Client: The site on this polyhydroxyalkanoic acid system protein from Planctomycetia mixes exposed strands, glycines and greasy side chains with both acids and bases. How does a nanobody cover the nonpolar parts without stranding a charge?

Target: MPGFLTAVDHSLGQAEAQARVSTFLDQVQKQYQDMVSSWSGEWEENELNFELIAMNMKVTGVLEVTEDAVLVGGKIPFAMMMFKGRMENTMREELRKLLA

Starting nanobody: QVQLVESGGGSVQAGGSLRLSCAASGVTDDIIIMGWFRQAPGKQREFVAAIIVDDGSTYYADSVKGRFTITRDNAKNTMYLQMDSLKPEDTAVYYCNALVADPNGNLYKYWGQGTQVTVSS

Predicted complex (target, then binder):
Amino acid sequence: MPGFLTAVDHSLGQAEAQARVSTFLDQVQKQYQDMVSSWSGEWEENELNFELIAMNMKVTGVLEVTEDAVLVGGKIPFAMMMFKGRMENTMREELRKLLA
Amino acid sequence: QVQLVESGGGSVQAGGSLRLSCAASGVTDDIIIMGWFRQAPGKQREFVAAIIVDDGSTYYADSVKGRFTITRDNAKNTMYLQMDSLKPEDTAVYYCNALVADPNGNLYKYWGQGTQVTVSS
């Protein structure tokens, strides 16, 4: 099963970083509606277990917010392997902007 | 049940090196990602490094880039962390962790018990 991972350092502390991430995720389906048809996630403390549907395929993952980093990792369908790098880069750049 | 056991911790003077190992046993599902975190006294756990099992891609916290190297032996389900140019700030309990997928696609995190690394000046 193909995996993906993005990790972005920050200096905000966990509480501020998690608040920013949560606010962004409330809008992620609308902002990326051309690629993401559905989104769901459930927070458990500083971890978000999520599922999204992109290109009619399911991506599942865990997002973790720590005092000094946000990590997003999970699995993608094999059919999406050609887009893995672009997905990771997009997530990384969005997180860098969000956590700056 | 997946079990993760760290080894290789110890004491070393600043500038020295240590190699940590994390052995996974009881694995009946797919390990997707393995990683290292650390926790110093009085601080929250922080990310150190991670490796994606299927393609070997690696990720590092800025604080360890260029000094630490994560690798994995697929045949042994064992992950390693080579730690070079150690600093007193690297003193912490180091935990390995794994993200595992079951056949239905559910994701589970497993943590080791930790191994102490102490770097003295």
């Amino acid at each position: 099963m193909p995996g993906f991972l993005t990790a972005v350092d920050h200096s905000l502390g966990q509480a501020e970083a998690q608040a920013r991430v949560s606010t962004f995720l409330d809008q992620v389906q609308k902002q990326y509606q051309d690629m993401v048809s559905s989104w769901s996630g459930e927070w458990e403390e500083n971890e978000l277990n999520f599922e999204l549907i992109a290109m009619n395929m399911k991506v599942t993952g865990v997002l973790e917010v720590t005092e000094d980093a946000v990590l997003v990792g999970g699995k993608i369908p094999f059919a999406m392997m050609m887009f893995k790098g672009r997905m990771e880069n997009t997530m990384r750049e969005e997180l860098r902007k969000l956590l700056a | 049940q997946v079990q993760l056991v760290e080894s290789g911790g110890g004491s070393v003077q600043a500038g020295g090196s240590l190699r940590l190992s994390c052995a996974a046993s009881g694995v009946t599902d797919d390990i997707i990602i393995m990683g290292w975190f650390r926790q110093a006294p009085g601080k929250q756990r922080e990310f150190v490094a991670a490796i994606i099992v299927d393609d070997g891609s690696t990720y590092y916290a800025d604080s360890v880039k260029g000094r630490f190297t994560i690798t994995r032996d697929n045949a042994k389900n064992t992950m390693y962390l080579q730690m070079d140019s150690l600093k007193p700030e690297d003193t912490a309990v180091y935990y390995c962790n794994a993200l595992v997928a079951d056949p239905n696609g559910n994701l589970y995190k497993y943590w080791g018990q930790g191994t102490q690394v102490t770097v003295s000046s």

Consultant: Each mutation tests that balance against the best design so far. All structures and outcomes here are a model's predictions, plausible but unverified. Mutations are in the binder, numbered sequentially rather than by an antibody scheme.

Client: Is I32L+Y59R+L99D favourable for binding?

Consultant: No, it is predicted to be very unfavourable, with no reliable pose. Binder Tyr59 originally hydrogen-bonds to target Glu88 and the Leu5 backbone, while binder Ile32 and Leu99 only graze the target. Arginine near target Arg92, or aspartate beside target Val62, could be costly, but neither is tested alone.

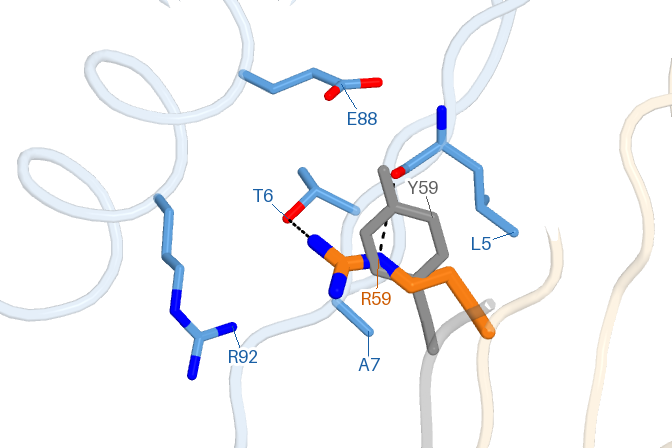
Y59R, with the old side chain gray, the new one orange, and target residues including Leu5, Glu88 and Arg92 blue. Throughout, dashed lines are the polar contacts of just the one model drawn; the text counts only contacts that most of the models share.

Client: What does I32L+D54S+K109Q do to binding?

Consultant: It sharply weakens predicted binding, leaving the placement uncertain. Binder Asp54 forms a salt bridge with target Lys84, and binder Lys109 with target Glu47 and Glu64. Neutral replacements cannot keep these, though Leu32 may share the blame.

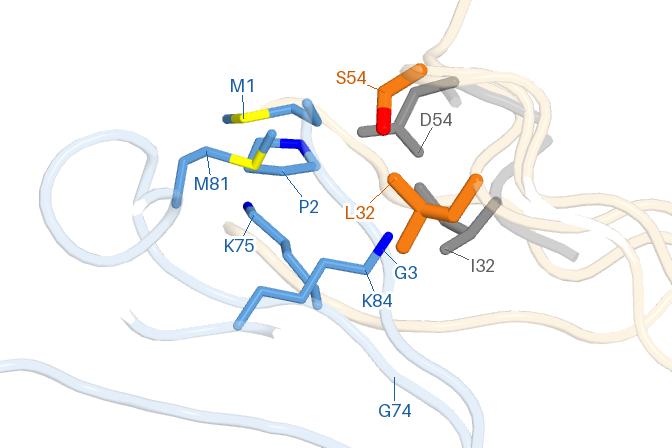
I32L and D54S with target Met1, Gly3, Gly74 and Lys84.

Client: Is K109Y tolerated without loss of affinity?

Consultant: No, predicted affinity falls. Tyrosine rests against target Glu47 and Val62 but gives up the salt bridges, and binder Leu107 loses target Val62. Packing seems a poor substitute for charge here.

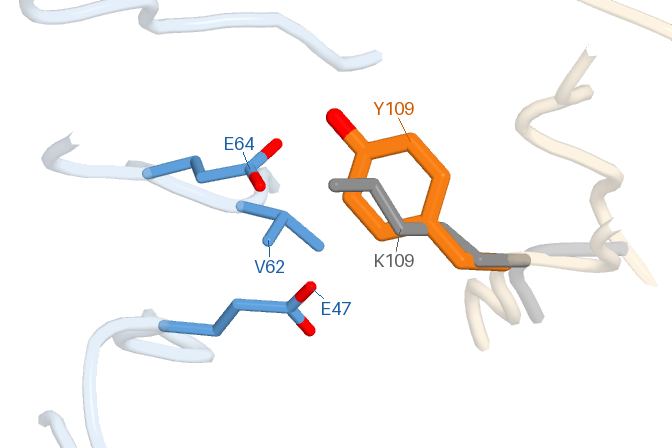
K109Y with target Glu47, Val62 and Glu64.

Client: Would I52Y be favourable?

Consultant: No, the predicted loss is large, and no convincing complex emerges. Binder Ile52 lies against target Gly3, Phe4 and Leu5, where a long, rigid ring probably lacks room.

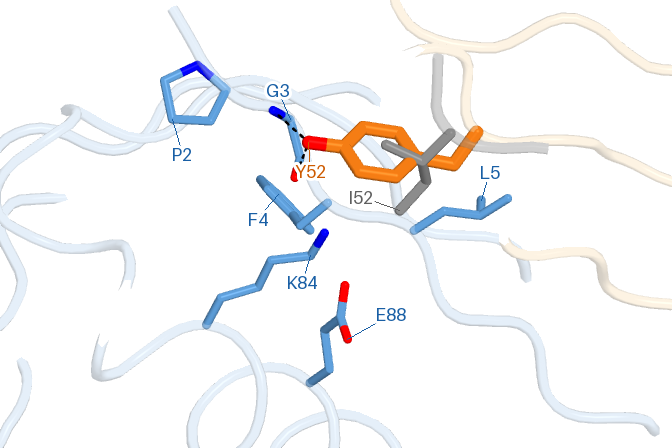
I52Y with target Gly3, Phe4 and Leu5.

Client: What does A101G do?

Consultant: Nothing notable; predicted binding holds steady. Removing the methyl loosens contact with target Lys75, while the backbones of binder Asp102 and Gly105 gain hydrogen bonds to target Lys75 and Thr60, respectively. These may offset the loss. Ala101 stays.

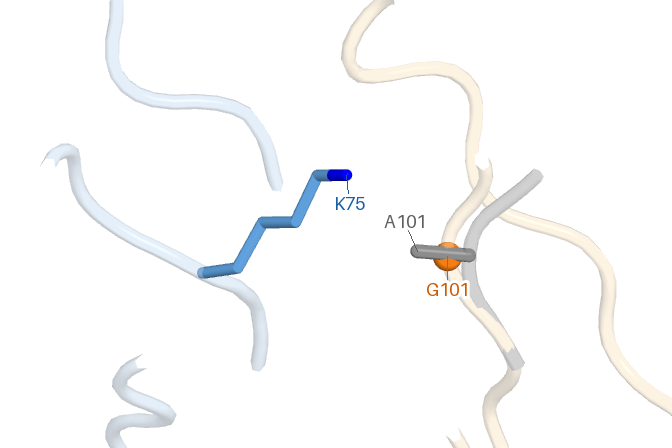
A101G with target Lys75.

Client: Is D30S+D54S+K109Q tolerated?

Consultant: No, expected affinity drops steeply, without a dependable pose. Binder Asp30 only brushes target Met1. The other mutations remove the same salt bridges as in step two, which points to those charges without separating their contributions.

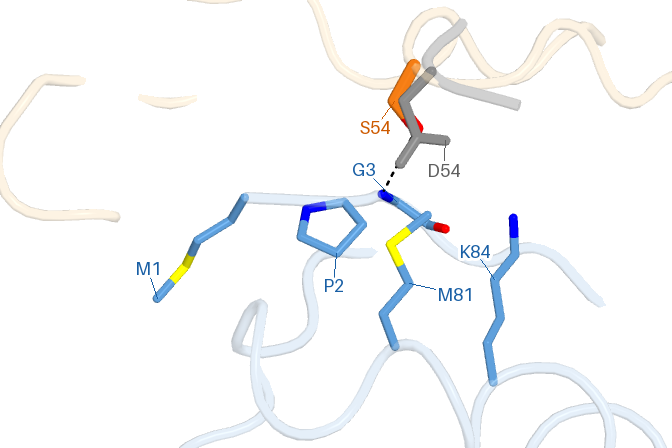
D54S with target Pro2, Gly3 and Lys84.

Client: Is I33V a favourable change?

Consultant: No, it is predicted to be unfavourable. Binder Ile33 touches target Leu5 and Gly73, whereas the shorter valine hardly reaches target Phe4 and Leu5. Binder Asp54 also loses target Pro2, and gains elsewhere apparently fail to compensate.

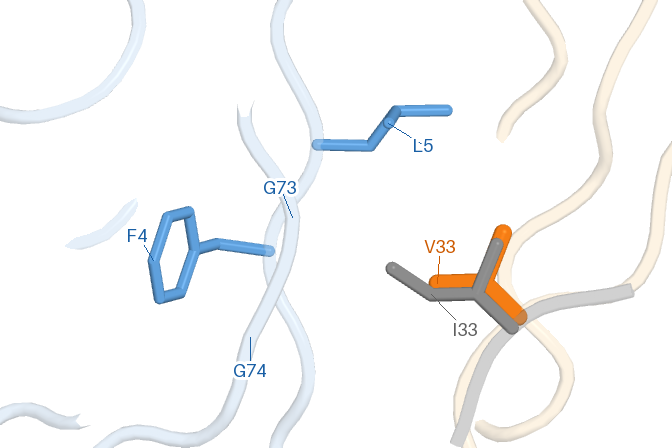
I33V with target Phe4, Leu5 and Gly73.

Client: What does G105W do to binding?

Consultant: It strengthens predicted binding and becomes the best design so far. Glycine at this CDR3 position scarcely meets target Thr60 and Lys75. Tryptophan spreads across both, plus target Lys58, Ile76 and Pro77, and its backbone hydrogen-bonds to Thr60. Lysine stems are hydrocarbon, so this patch plausibly suits a broad ring.

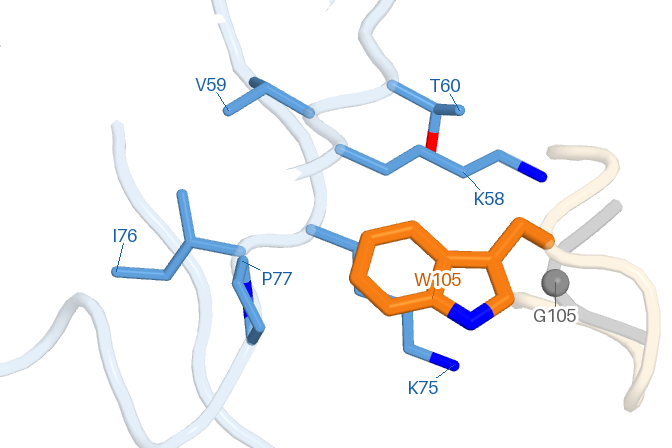
G105W with target Lys58, Thr60, Lys75, Ile76 and Pro77.

Client: With Trp105 in place, is K109Y tolerated?

Consultant: No, the predicted loss is now severe, and the pose is unresolved. Binder Lys109 here rests on target Glu47 while still pairing with it and Glu64. The tryptophan apparently cannot make up for removing that charge.

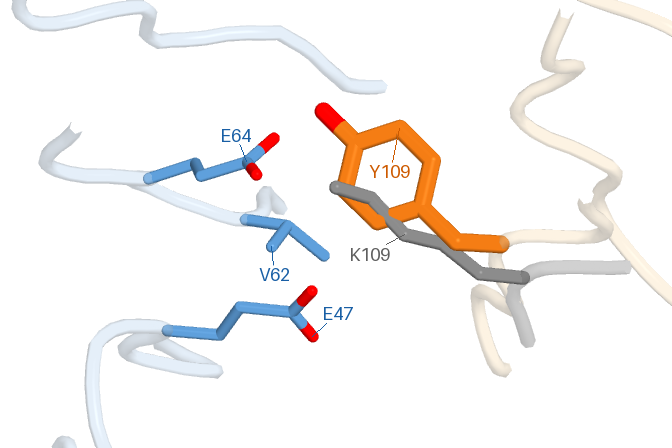
K109Y with target Glu47, Val62 and Glu64.

Client: Is I32T favourable?

Consultant: No, it is strongly unfavourable in the model. Binder Ile32 now sits against target Met1, Gly74 and Lys75, while the smaller, polar threonine just skims target Gly3 and Gly74. Binder Tyr59 also loses its hydrogen bond to target Glu88. Nonpolar cover probably matters at position 32.

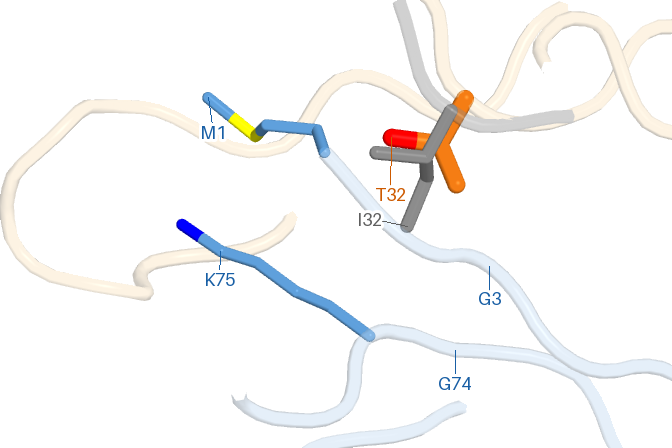
I32T with target Met1, Gly3, Gly74 and Lys75.

Client: What does N104P do?

Consultant: It greatly weakens predicted binding. Neither residue makes much contact, so direct interactions explain little. Proline may constrain the loop: binder Trp105 loses target Ile76, and binder Tyr59 loses its bond to target Glu88.

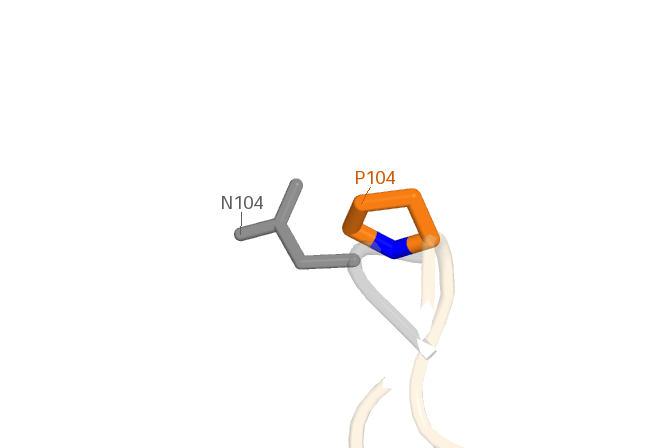
N104P, with no target residue close enough to draw.

Client: Is I33S+I52M+Y59E tolerated?

Consultant: Yes, and predicted affinity even improves, making this the best design so far. Binder Ser33 makes no lasting contact, and Met52 keeps isoleucine's hold on target Gly3, Phe4 and Leu5. Binder Glu59 trades tyrosine's hydrogen bonds for a salt bridge with target Arg92 and lies along target Leu5, Thr6 and Ala7. That pairing is an attractive explanation, but the gain belongs to the whole set.

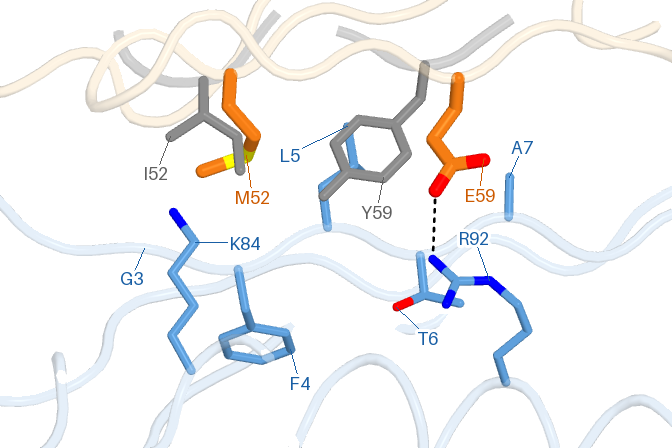
I52M and Y59E with target Gly3, Phe4, Leu5, Thr6, Ala7 and Arg92.

Client: Is L99I+D102N+K109A favourable?

Consultant: No, predicted binding is far poorer, with no trustworthy pose. Binder Leu99 now contacts target Val62 and Gly73, while Asp102 only grazes target Lys75. Losing the binder's Lys109 salt bridges fits earlier steps, though the other mutations may contribute.

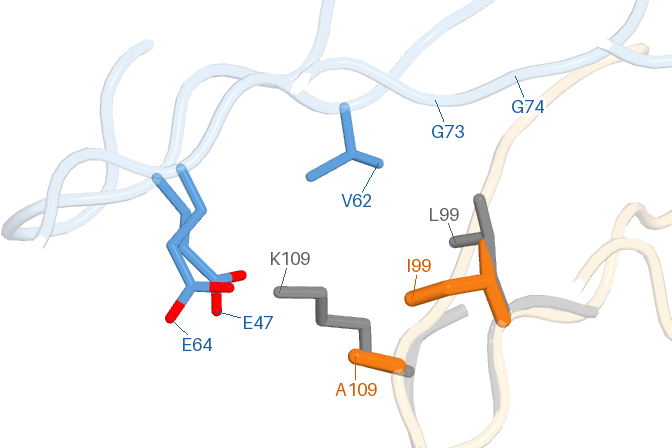
L99I and K109A, laid onto the earlier design's pose, with target Glu47, Val62, Glu64 and Gly73.

Client: What does M52L do to binding?

Consultant: It strengthens predicted binding, and is carried forward. Leucine covers the same target Gly3, Phe4 and Leu5, and binder Ala50 gains contact with that Leu5, although binder Gln44 loses its hydrogen bond to target Glu67. The contacts hardly explain the gain; a less flexible side chain may settle more readily.

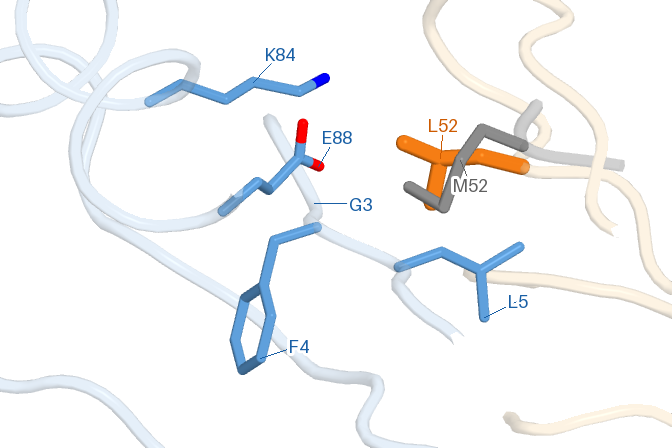
M52L with target Gly3, Phe4 and Leu5.

Client: Is E59L+W105Y+L107Q tolerated?

Consultant: No, much of the predicted affinity is lost. Binder Leu59 keeps glutamate's packing but cannot pair with target Arg92. Binder Tyr105 leaves tryptophan's patch for target Met1. Binder Gln107 hydrogen-bonds to target Thr60 but gives up leucine's contact with target Val62. Any of these could hurt.

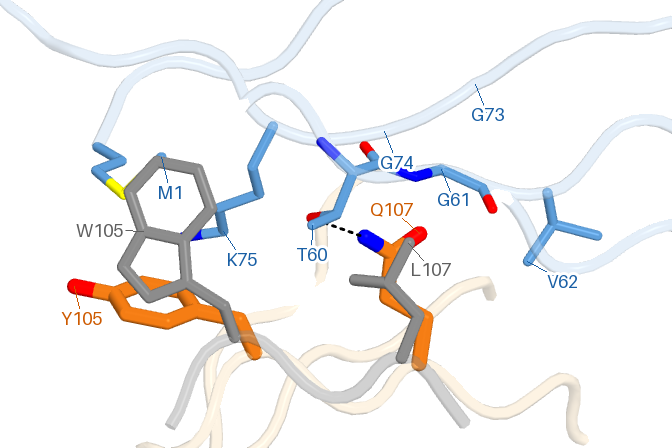
L107Q and W105Y with target Met1, Thr60, Gly61, Val62 and Lys75.

Client: Is L107F favourable?

Consultant: No, the prediction is unfavourable. Binder Leu107 covers target Thr60, Gly61 and Val62, and phenylalanine adds target Gly74 and Lys75. However, binder Trp105 loses its backbone hydrogen bond to Thr60, and binder Ala50 and Asp54 lose packing. The ring may gain its extra reach by displacing better contacts.

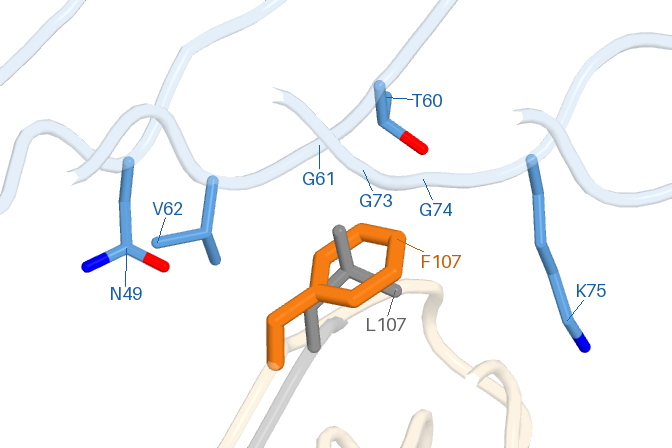
L107F with target Thr60, Gly61, Val62, Gly74 and Lys75.

Client: What does L107R do?

Consultant: It weakens predicted binding considerably. Arginine hydrogen-bonds to target Thr60 and the backbones of target Phe50 and Gly61, but abandons Val62. Binder Trp105 loses its backbone bond again, along with target Ile76. A compact hydrophobe seems to fit best beside the tryptophan.

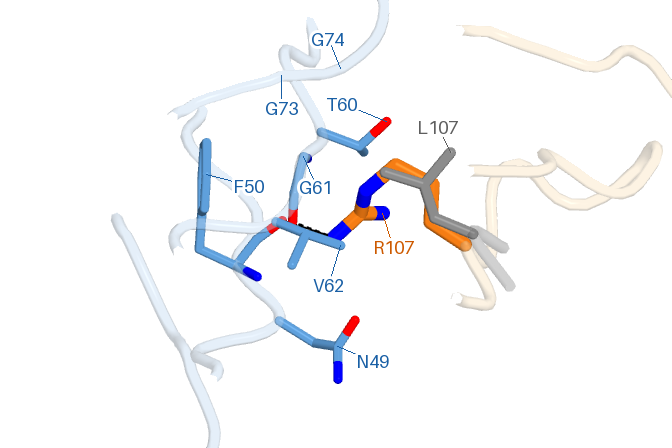
L107R with target Phe50, Thr60, Gly61 and Val62.

Client: Is L52Y tolerated?

Consultant: No, predicted affinity falls heavily, and no credible pose remains. As in step four, tyrosine replaces an aliphatic side chain lying against target Gly3, Phe4 and Leu5, again suggesting too little room.

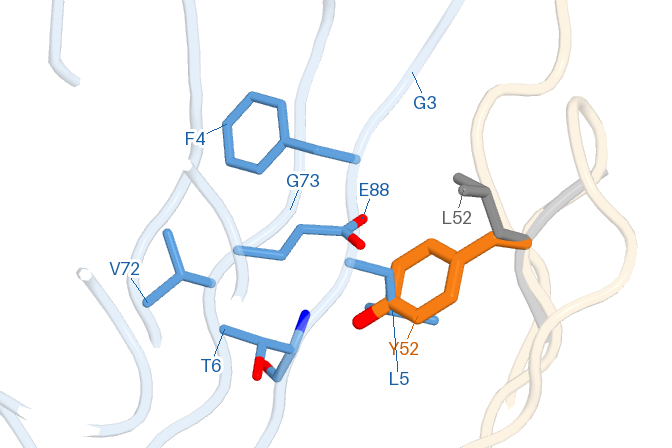
L52Y, laid onto the earlier design's pose, with target Gly3, Phe4 and Leu5.

Client: Which design comes out best overall?

Consultant: The one from step fourteen, carrying I33S+I52L+Y59E+G105W relative to the start. It is predicted to bind far better, with a confidently modelled interface.

Final nanobody: QVQLVESGGGSVQAGGSLRLSCAASGVTDDIISMGWFRQAPGKQREFVAAILVDDGSTEYADSVKGRFTITRDNAKNTMYLQMDSLKPEDTAVYYCNALVADPNWNLYKYWGQGTQVTVSS

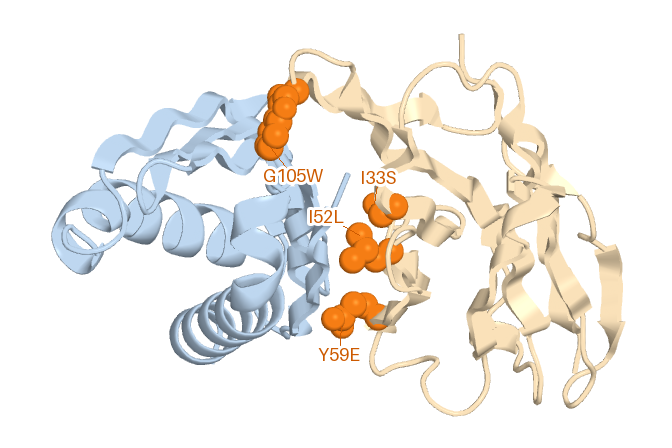
The final complex, with the target pale blue, the binder pale orange, and side chains that differ from the start as orange spheres.

Client: So what does this target want from a binder?

Consultant: The predictions favour closely fitted nonpolar side chains flanked by matched charges. On the binder, that means Leu52 against target residues 3 to 5, Leu107 over target residues 60 to 62, Ile32 by target Gly74, and a broad Trp105 reaching target Ile76 and Pro77. Framework Phe37 and Phe47 also cover target Leu71, though neither is varied.

Among the charges, binder Lys109, facing target Glu47 and Glu64, has the clearest support. Binder Asp54 opposite target Lys84 and Glu59 opposite target Arg92 also look useful, but are changed only in combinations.

The predictions argue against tyrosine at binder position 52, phenylalanine or arginine at 107, threonine at 32, proline at 104, and removing the positive charge at 109. Added contacts appear to help only when they leave the important neighbouring ones intact.